Researcher: A leucine on a strand, with alanines clustered around it, marks this site on the Bacterial Ig-like domain-containing protein from Magnetococcus. The binder is a nanobody.

The target sequence is: MSNCIDGTLGVNFTKRASRPDFQLGHTVRGNENTLWIYVLAAEAVATGSCTVNTTTYALTDAAGNHTAEAAFAAGEYGWVKQSAGLTV

The starting design is: QVQLQESGGGLVQAGGSLRLSCAKSGRSSIILSMGWFRQAPGKEREFVAAITWKKGKPNYADSVKGRFTILRDKGMNTAYLQMNSLEPEDTAVYYCAAVVVDYDTGRAAPFWGQGTQVTVSS

Computed backbone of the complex, before any changes:
């Protein structure tokens, strides 16, 4: 289950949108001290490992240091979870 | 300013074909992907197809797989959507979209065309 119950007003980490709900690169904490970053998918991204470009905040499907907990279509905004030990 | 020039829409009978084109022009930017969304009256805009620019990897909504084909021409900064076996439910305004790295901000950004009407009659 991907819904967050943190102090940041219950952000839905599985929501995808064609218009941004947040600024790119915005970071929030979720359950179990997880860290999430707001991104824009440059291609379709399946659930699982993915890559965030930390300069552009483009999301790609290549295995990397983040996890998509719901799929993205190209051009969608949404959240991805940071793997342990990363700075975003 | 980035501009997306769309063409190719119109009226077609069910079972027919159309080809949409979308050419990016204007300010220099790196294209990451191009594609189409569509919006029928009273419905939300939905994803149709997109293609990554460097590798040319296509992706389609389930509702159009096998009927639509997306291609790109890197030299012309143009994407094409070949739409075959059109059905009345494909009737919508089709919006070209591009995800680019904006040269001025250095961040990913989407740009949208003005939309092209596609009408499929039974």
């Amino acid at each position: 289950m991907s819904n967050c119950i943190d102090g940041t007003l219950g952000v839905n980490f599985t929501k995808r949108a064609s218009r941004p709900d947040f600024q790119l690169g915005h970071t929030v904490r979720g359950n179990e001290n997880t860290l999430w970053i707001y991104v824009l998918a440059a291609e379709a991204v399946a659930t699982g490992s993915c890559t965030v470009n930390t300069t552009t905040y483009a999301l790609t499907d290549a295995a990397g240091n983040h996890t998509a907990e719901a799929a993205f279509a190209a051009g969608e905004y949404g959240w991805v979870k940071q793997s342990a030990g990363l700075t975003v | 300013q980035v501009q997306l020039q769309e063409s190719g829409g119109g009226l077609v009978q069910a079972g027919g074909s159309l080809r949409l084109s979308c050419a990016k022009s204007g300010r220099s930017s790196i294209i990451l992907s191009m594609g189409w969304f569509r919006q029928a009256p009273g419905k939300e805009r939905e994803f149709v197809a997109a293609i990554t620019w460097k590798k040319g990897k296509p992706n389609y909504a389930d509702s159009v797989k096998g009927r639509f084909t997306i291609l790109r021409d890197k030299g012309m900064n143009t994407a094409y959507l070949q739409m075959n076996s059109l059905e009345p439910e494909d009737t919508a305004v089709y919006y070209c979209a591009a995800v680019v790295v904006d040269y001025d901000t250095g961040r990913a950004a989407p740009f949208w065309g003005q939309g092209t009407q596609v009408t499929v009659s039974s």

Modeller: All structures and outcomes here are computed from predicted interfaces, not measured. Numbering runs sequentially along each chain, without an antibody scheme. Each variant changes the reference, our best binder so far, and is compared with it.

Researcher: Does the L32N variant retain less affinity than the starting reference?

Modeller: Yes, it is predicted to retain far less. Leu32 in CDR1 rests against target Ala42, and with asparagine no reliable binding pose emerges. A polar amide probably suits that methyl group poorly.

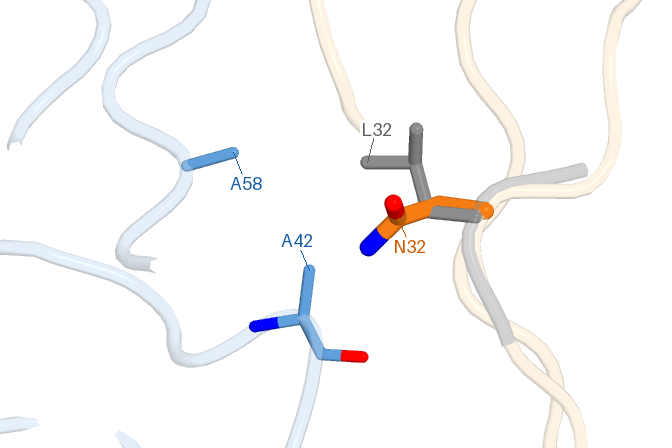
L32N overlaid on the earlier pose near target Ala42 and Ala58, with the old side chain gray, the new orange and target residues blue. The close-ups each come from a single predicted structure, whose polar contacts are dashed; the text counts only contacts that most of the models share.

Researcher: Is S33F enhancing, neutral or detrimental?

Modeller: Strongly detrimental, as modelled. Ser33 in CDR1 hydrogen-bonds to the backbone of target Ala42. Phenylalanine lacks the hydroxyl and adds bulk, which may explain why the variant cannot be placed reliably.

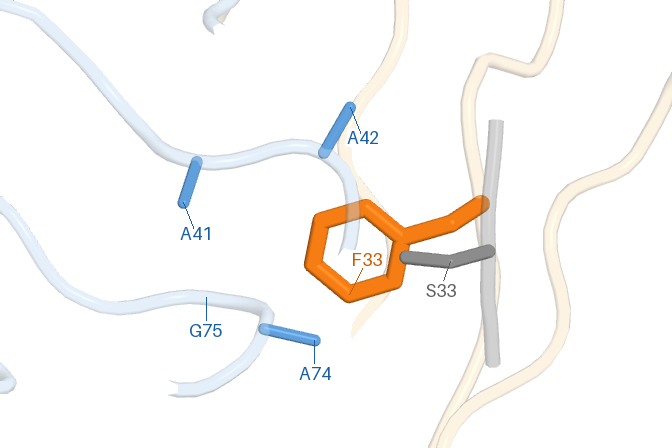
S33F beside target Ala41, Ala42, Ala74 and Gly75.

Researcher: Does L32Q+A109G leave the target bound more firmly?

Modeller: No, far less firmly in the prediction. Leu32 meets target Ala42, while Ala109 in CDR3 only grazes target Leu40. Added polarity or a looser loop could account for the now uncertain pose.

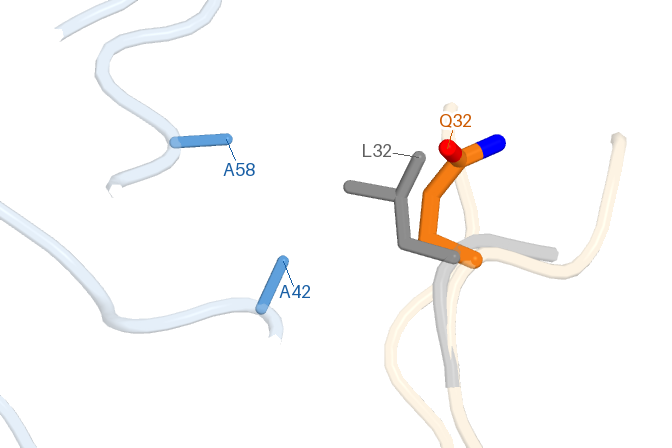
L32Q overlaid on the earlier pose near target Ala42 and Ala58.

Researcher: V99M+A109M would impair recognition. True?

Modeller: True, predicted recognition is badly impaired. Val99 in CDR3 sits against target Leu40, with binder Ala109 nearby. No dependable complex emerges, perhaps because two long methionines crowd that leucine.

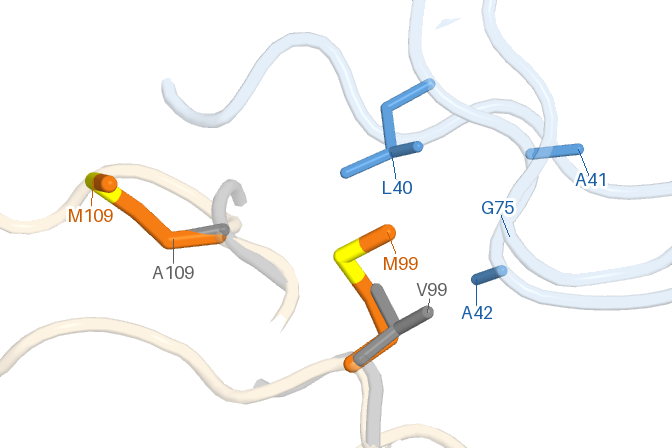
V99M+A109M overlaid on the earlier pose near target Leu40 and Gly75.

Researcher: Is L32I+A109K a gain or a loss?

Modeller: A large predicted loss, with no clear pose. Isoleucine moves the branch point beside target Ala42, and lysine brings charge toward target Leu40. Either could be responsible.

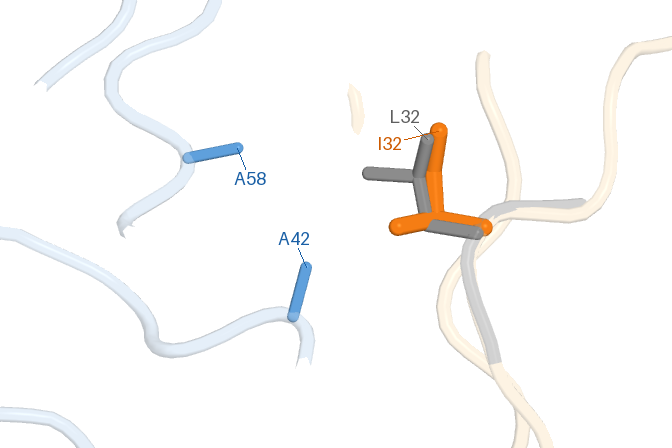
L32I overlaid on the earlier pose near target Ala42 and Ala58.

Researcher: Which direction does binding move with V101I+G106K?

Modeller: Upward in the prediction, so this becomes the reference. In CDR3, Ile101 keeps valine's contact with target Thr56, and Lys106, like glycine, only brushes target Thr55 and Thr56. Framework Trp112 gains contact with target Ser18. The loop may settle better, but neither change can be credited alone.

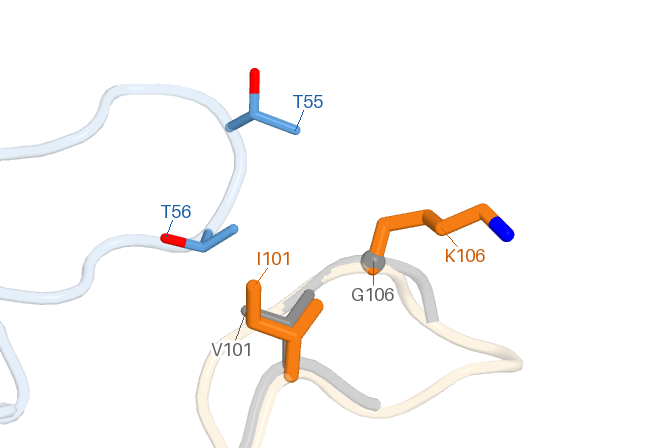
V101I+G106K beside target Thr55 and Thr56.

Researcher: Does T52I+I101L retain less affinity than this reference?

Modeller: Yes, far less is expected. Thr52 in CDR2 lies against target Glu43, and binder Ile101 against target Thr56. Losing a hydroxyl near the acid or altering the branching could hurt, but the pose is too uncertain to say.

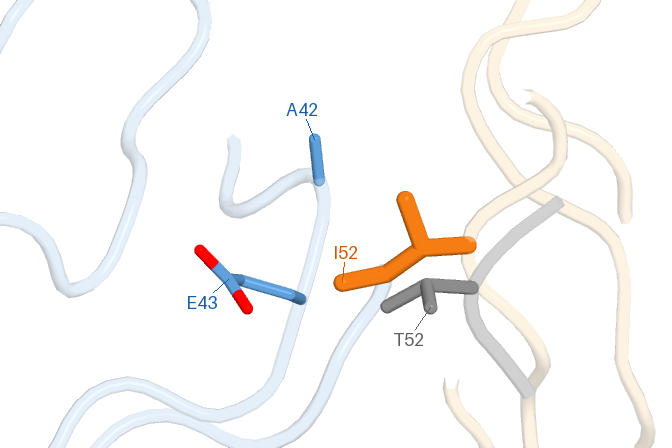
T52I beside target Ala42 and Glu43.

Researcher: How would you classify I31R+N59D?

Modeller: Enhancing, as computed, and both changes carry forward. Position 31 in CDR1 has no stable target contact before or after, and Asp59 in CDR2 touches target Ala44 as asparagine does. Elsewhere, framework Phe37 gains contact with target Gly75 and framework Arg45 hydrogen-bonds to target Ser18, while binder Arg107 loses contact with target Thr56. The changed residues' own contacts don't explain the gain.

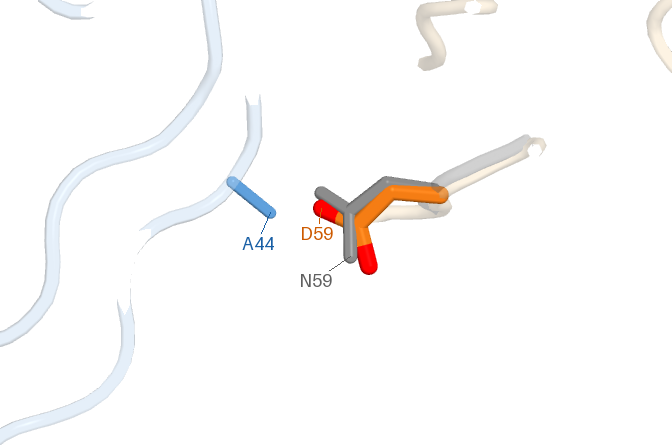
N59D beside target Ala44.

Researcher: Does L32F+V99L hold the target more firmly?

Modeller: No, much less firmly by prediction. Binder Leu32 and Val99 cover target Ala42 and Leu40. Both replacements are hydrophobic but larger, so the lack of a convincing pose suggests that shape matters too.

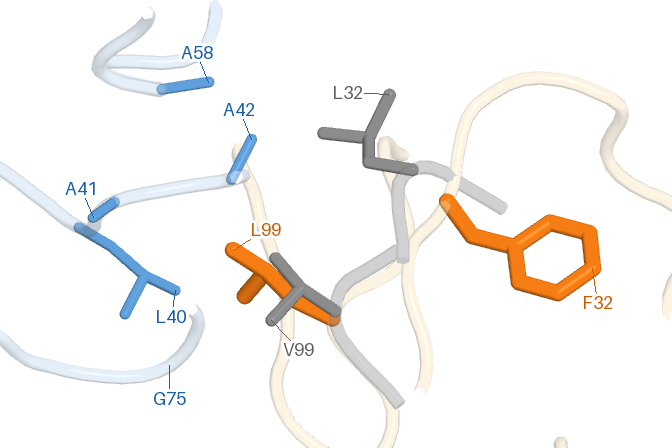
L32F+V99L overlaid on the earlier pose near target Leu40 and Ala42.

Researcher: R107Q+A109F would impair recognition. True?

Modeller: True, severely, and the modelled pose becomes unreliable. Arg107 in CDR3 hydrogen-bonds to the backbone of target Thr55 and leans on target Tyr57. Glutamine may fall short of them, or phenylalanine may crowd target Leu40.

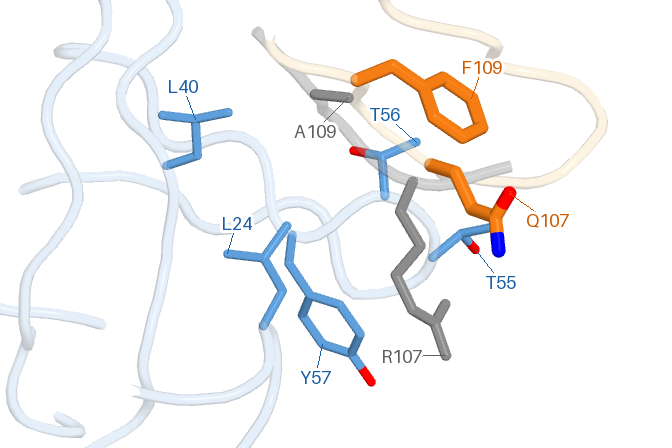
R107Q+A109F overlaid on the earlier pose near target Leu40, Thr55 and Tyr57.

Researcher: Is T52Y+A108L a gain or a loss?

Modeller: A heavy computed loss. Binder Thr52 now only skims target Glu43, but Ala108 in CDR3 nestles against target Leu40 and Ala58, its backbone hydrogen-bonded to that of target Thr56. The variant has no settled placement. Leucine plausibly prevents that close approach, though tyrosine may contribute.

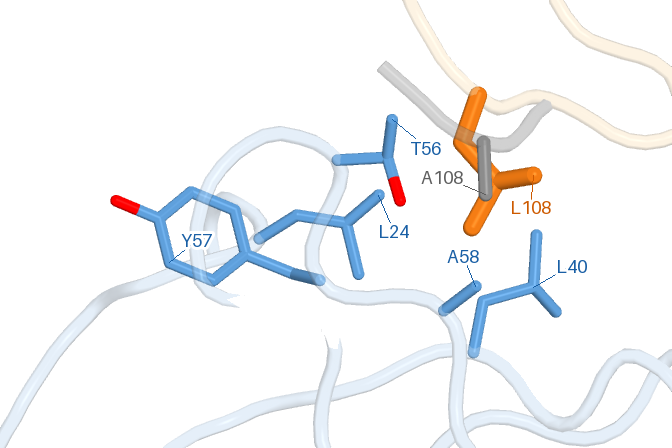
A108L beside target Leu40, Thr56 and Ala58.

Researcher: Which way does binding move with S33N+T52K?

Modeller: Sharply downward, as predicted. Lysine might seem suited to target Glu43, yet no trustworthy pose results. Asparagine may disrupt serine's bond to the backbone of target Ala42, but the effects aren't separated.

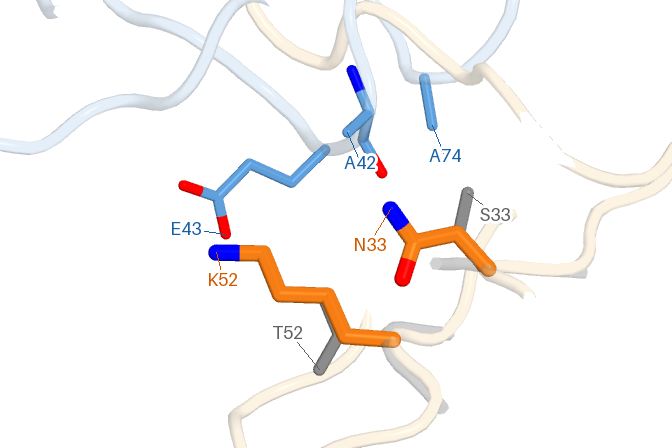
S33N+T52K overlaid on the earlier pose near target Ala42 and Glu43.

Researcher: Does S33I retain less affinity?

Modeller: Yes, far less predicted affinity, and the placement is doubtful. Isoleucine's side chain cannot hydrogen-bond to target Ala42. As with phenylalanine, this suggests a need for something small and polar.

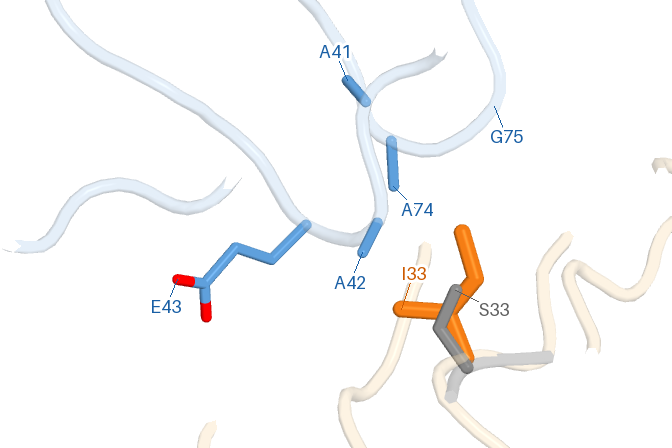
S33I beside target Ala42, Glu43 and Ala74.

Researcher: Is D59N+K106W enhancing, neutral or detrimental?

Modeller: Highly detrimental in the model, leaving the pose unresolved. Asparagine returns beside target Ala44, and tryptophan replaces a lysine that hardly reaches target Thr55 and Thr56. Earlier references accommodate Asn59, which casts suspicion on tryptophan without isolating it.

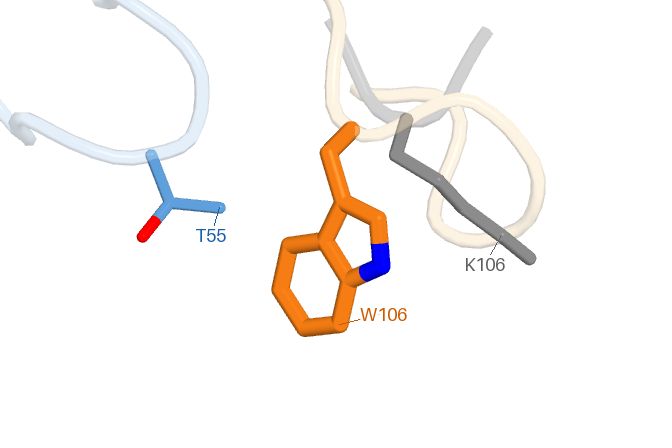
K106W beside target Thr55.

Researcher: Does V99M alone leave the target bound more firmly?

Modeller: No, less firmly, though the predicted drop is smaller than with V99M+A109M. Met99 contacts target Ala74 and Gly75 instead of target Leu40. The longer chain apparently trades a snug hydrophobic fit for a poorer one.

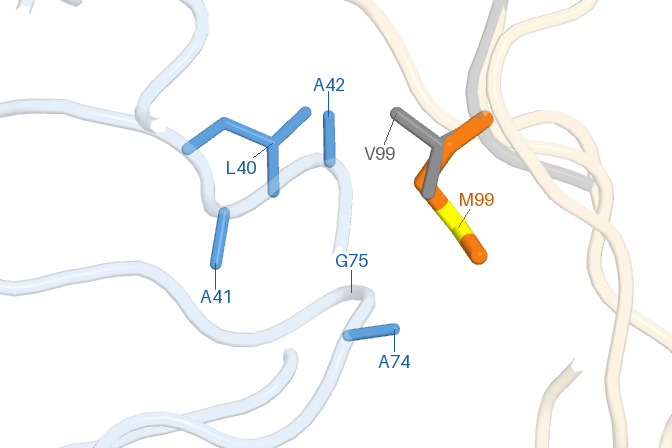
V99M beside target Leu40, Ala74 and Gly75.

Researcher: V99K would impair recognition. True?

Modeller: True, greatly, with no credible complex predicted. Replacing valine against target Leu40 probably forces a long, charged side chain into nonpolar surroundings.

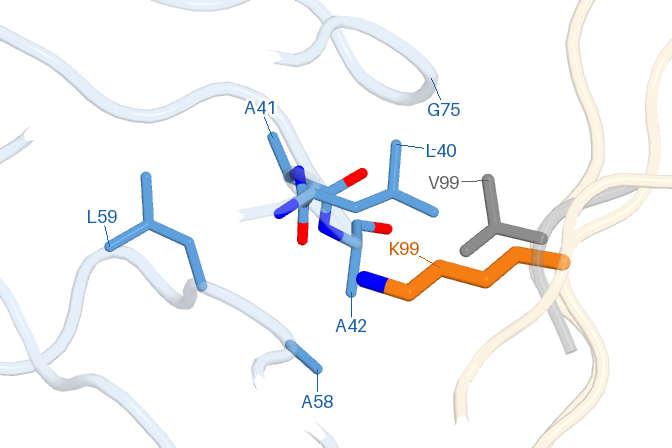
V99K overlaid on the earlier pose near target Leu40, Ala42 and Ala58.

Researcher: Is P110K a gain or a loss?

Modeller: A predicted gain, and it becomes the reference. Pro110 in CDR3 rests on target Tyr77. Lysine keeps that contact, adds packing against target Gly75 and hydrogen-bonds to the backbones of target Ser18 and Gly75, although binder Arg45 loses its bond to that serine. Lysine's hydrocarbon stem likely stands in for proline while its amine reaches backbone carbonyls.

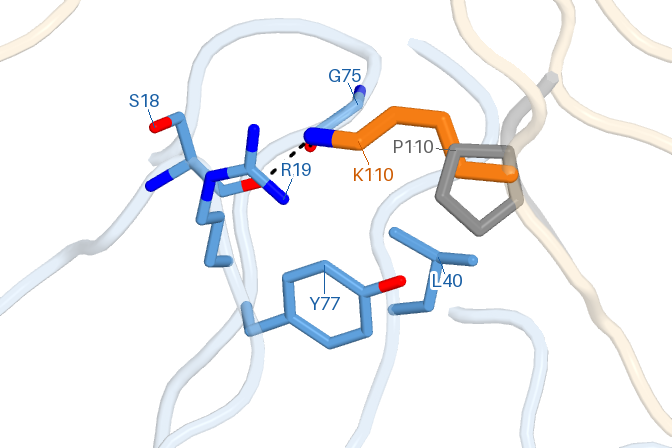
P110K beside target Ser18, Gly75 and Tyr77.

Researcher: Which direction does binding move with S33N+D59I?

Modeller: Steeply downward in the prediction, without a secure pose. The binder gives up both the serine bonded to target Ala42 and the aspartate against target Ala44. This fits a need for Ser33, though isoleucine may also hurt.

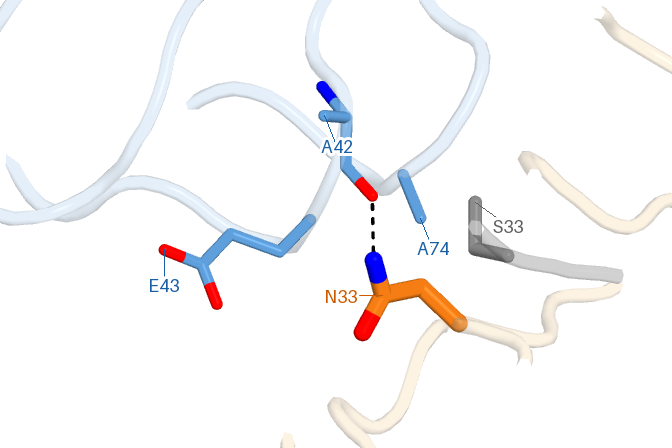
S33N beside target Ala42, Glu43 and Ala74.

Researcher: Does V99L+A108V retain less affinity?

Modeller: Yes, far less is predicted. Binder Val99 and Ala108 both touch target Leu40. Enlarging them together probably overfills that space, and no well-defined complex results.

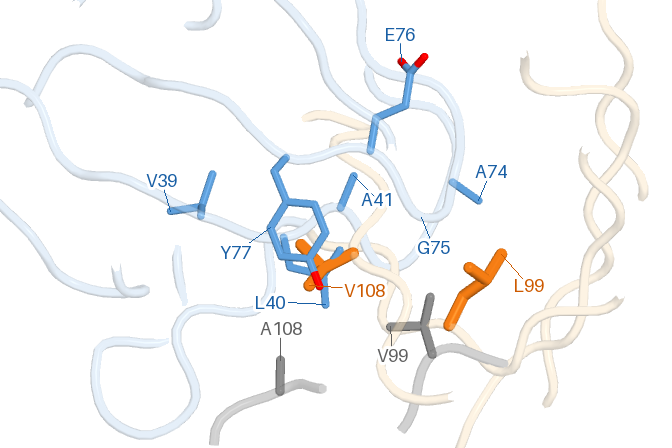
V99L+A108V overlaid on the earlier pose near target Leu40, Gly75 and Tyr77.

Researcher: Which design is best overall?

Modeller: The one carrying I31R+N59D+V101I+G106K+P110K, predicted to bind far better than the start, with a confidently modelled interface.

Its sequence is: QVQLQESGGGLVQAGGSLRLSCAKSGRSSIRLSMGWFRQAPGKEREFVAAITWKKGKPDYADSVKGRFTILRDKGMNTAYLQMNSLEPEDTAVYYCAAVVIDYDTKRAAKFWGQGTQVTVSS

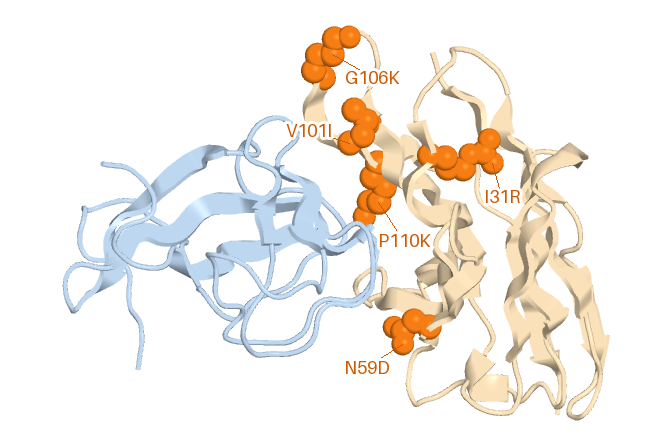
The whole final complex, with the target pale blue, the binder pale orange and side chains that differ from the start as orange spheres.

Researcher: What does this target want from a binder?

Modeller: The predictions favor closely fitted nonpolar side chains at the centre: binder Val99 and Ala108 on target Leu40, and binder Leu32 on target Ala42. They also favor hydrogen bonds to the target's backbone, from a small Ser33 to Ala42, from the Ala108 backbone to Thr56, and from a long Lys110 to Ser18 and Gly75.

Around these, the favored binder sets Ile101 on target Thr56, Arg107 on target Tyr57 and Asp59 on target Ala44, with further packing from framework aromatics Phe37, Phe47 and Trp112. Binder Arg45 lies near target Arg19, a possible repulsion.

The predictions argue against bulk at binder position 33, polarity at 32, and length or charge at 99. Enlarging Ala108 and replacing Thr52 or Ala109 also look unfavorable, though that evidence comes only from paired changes.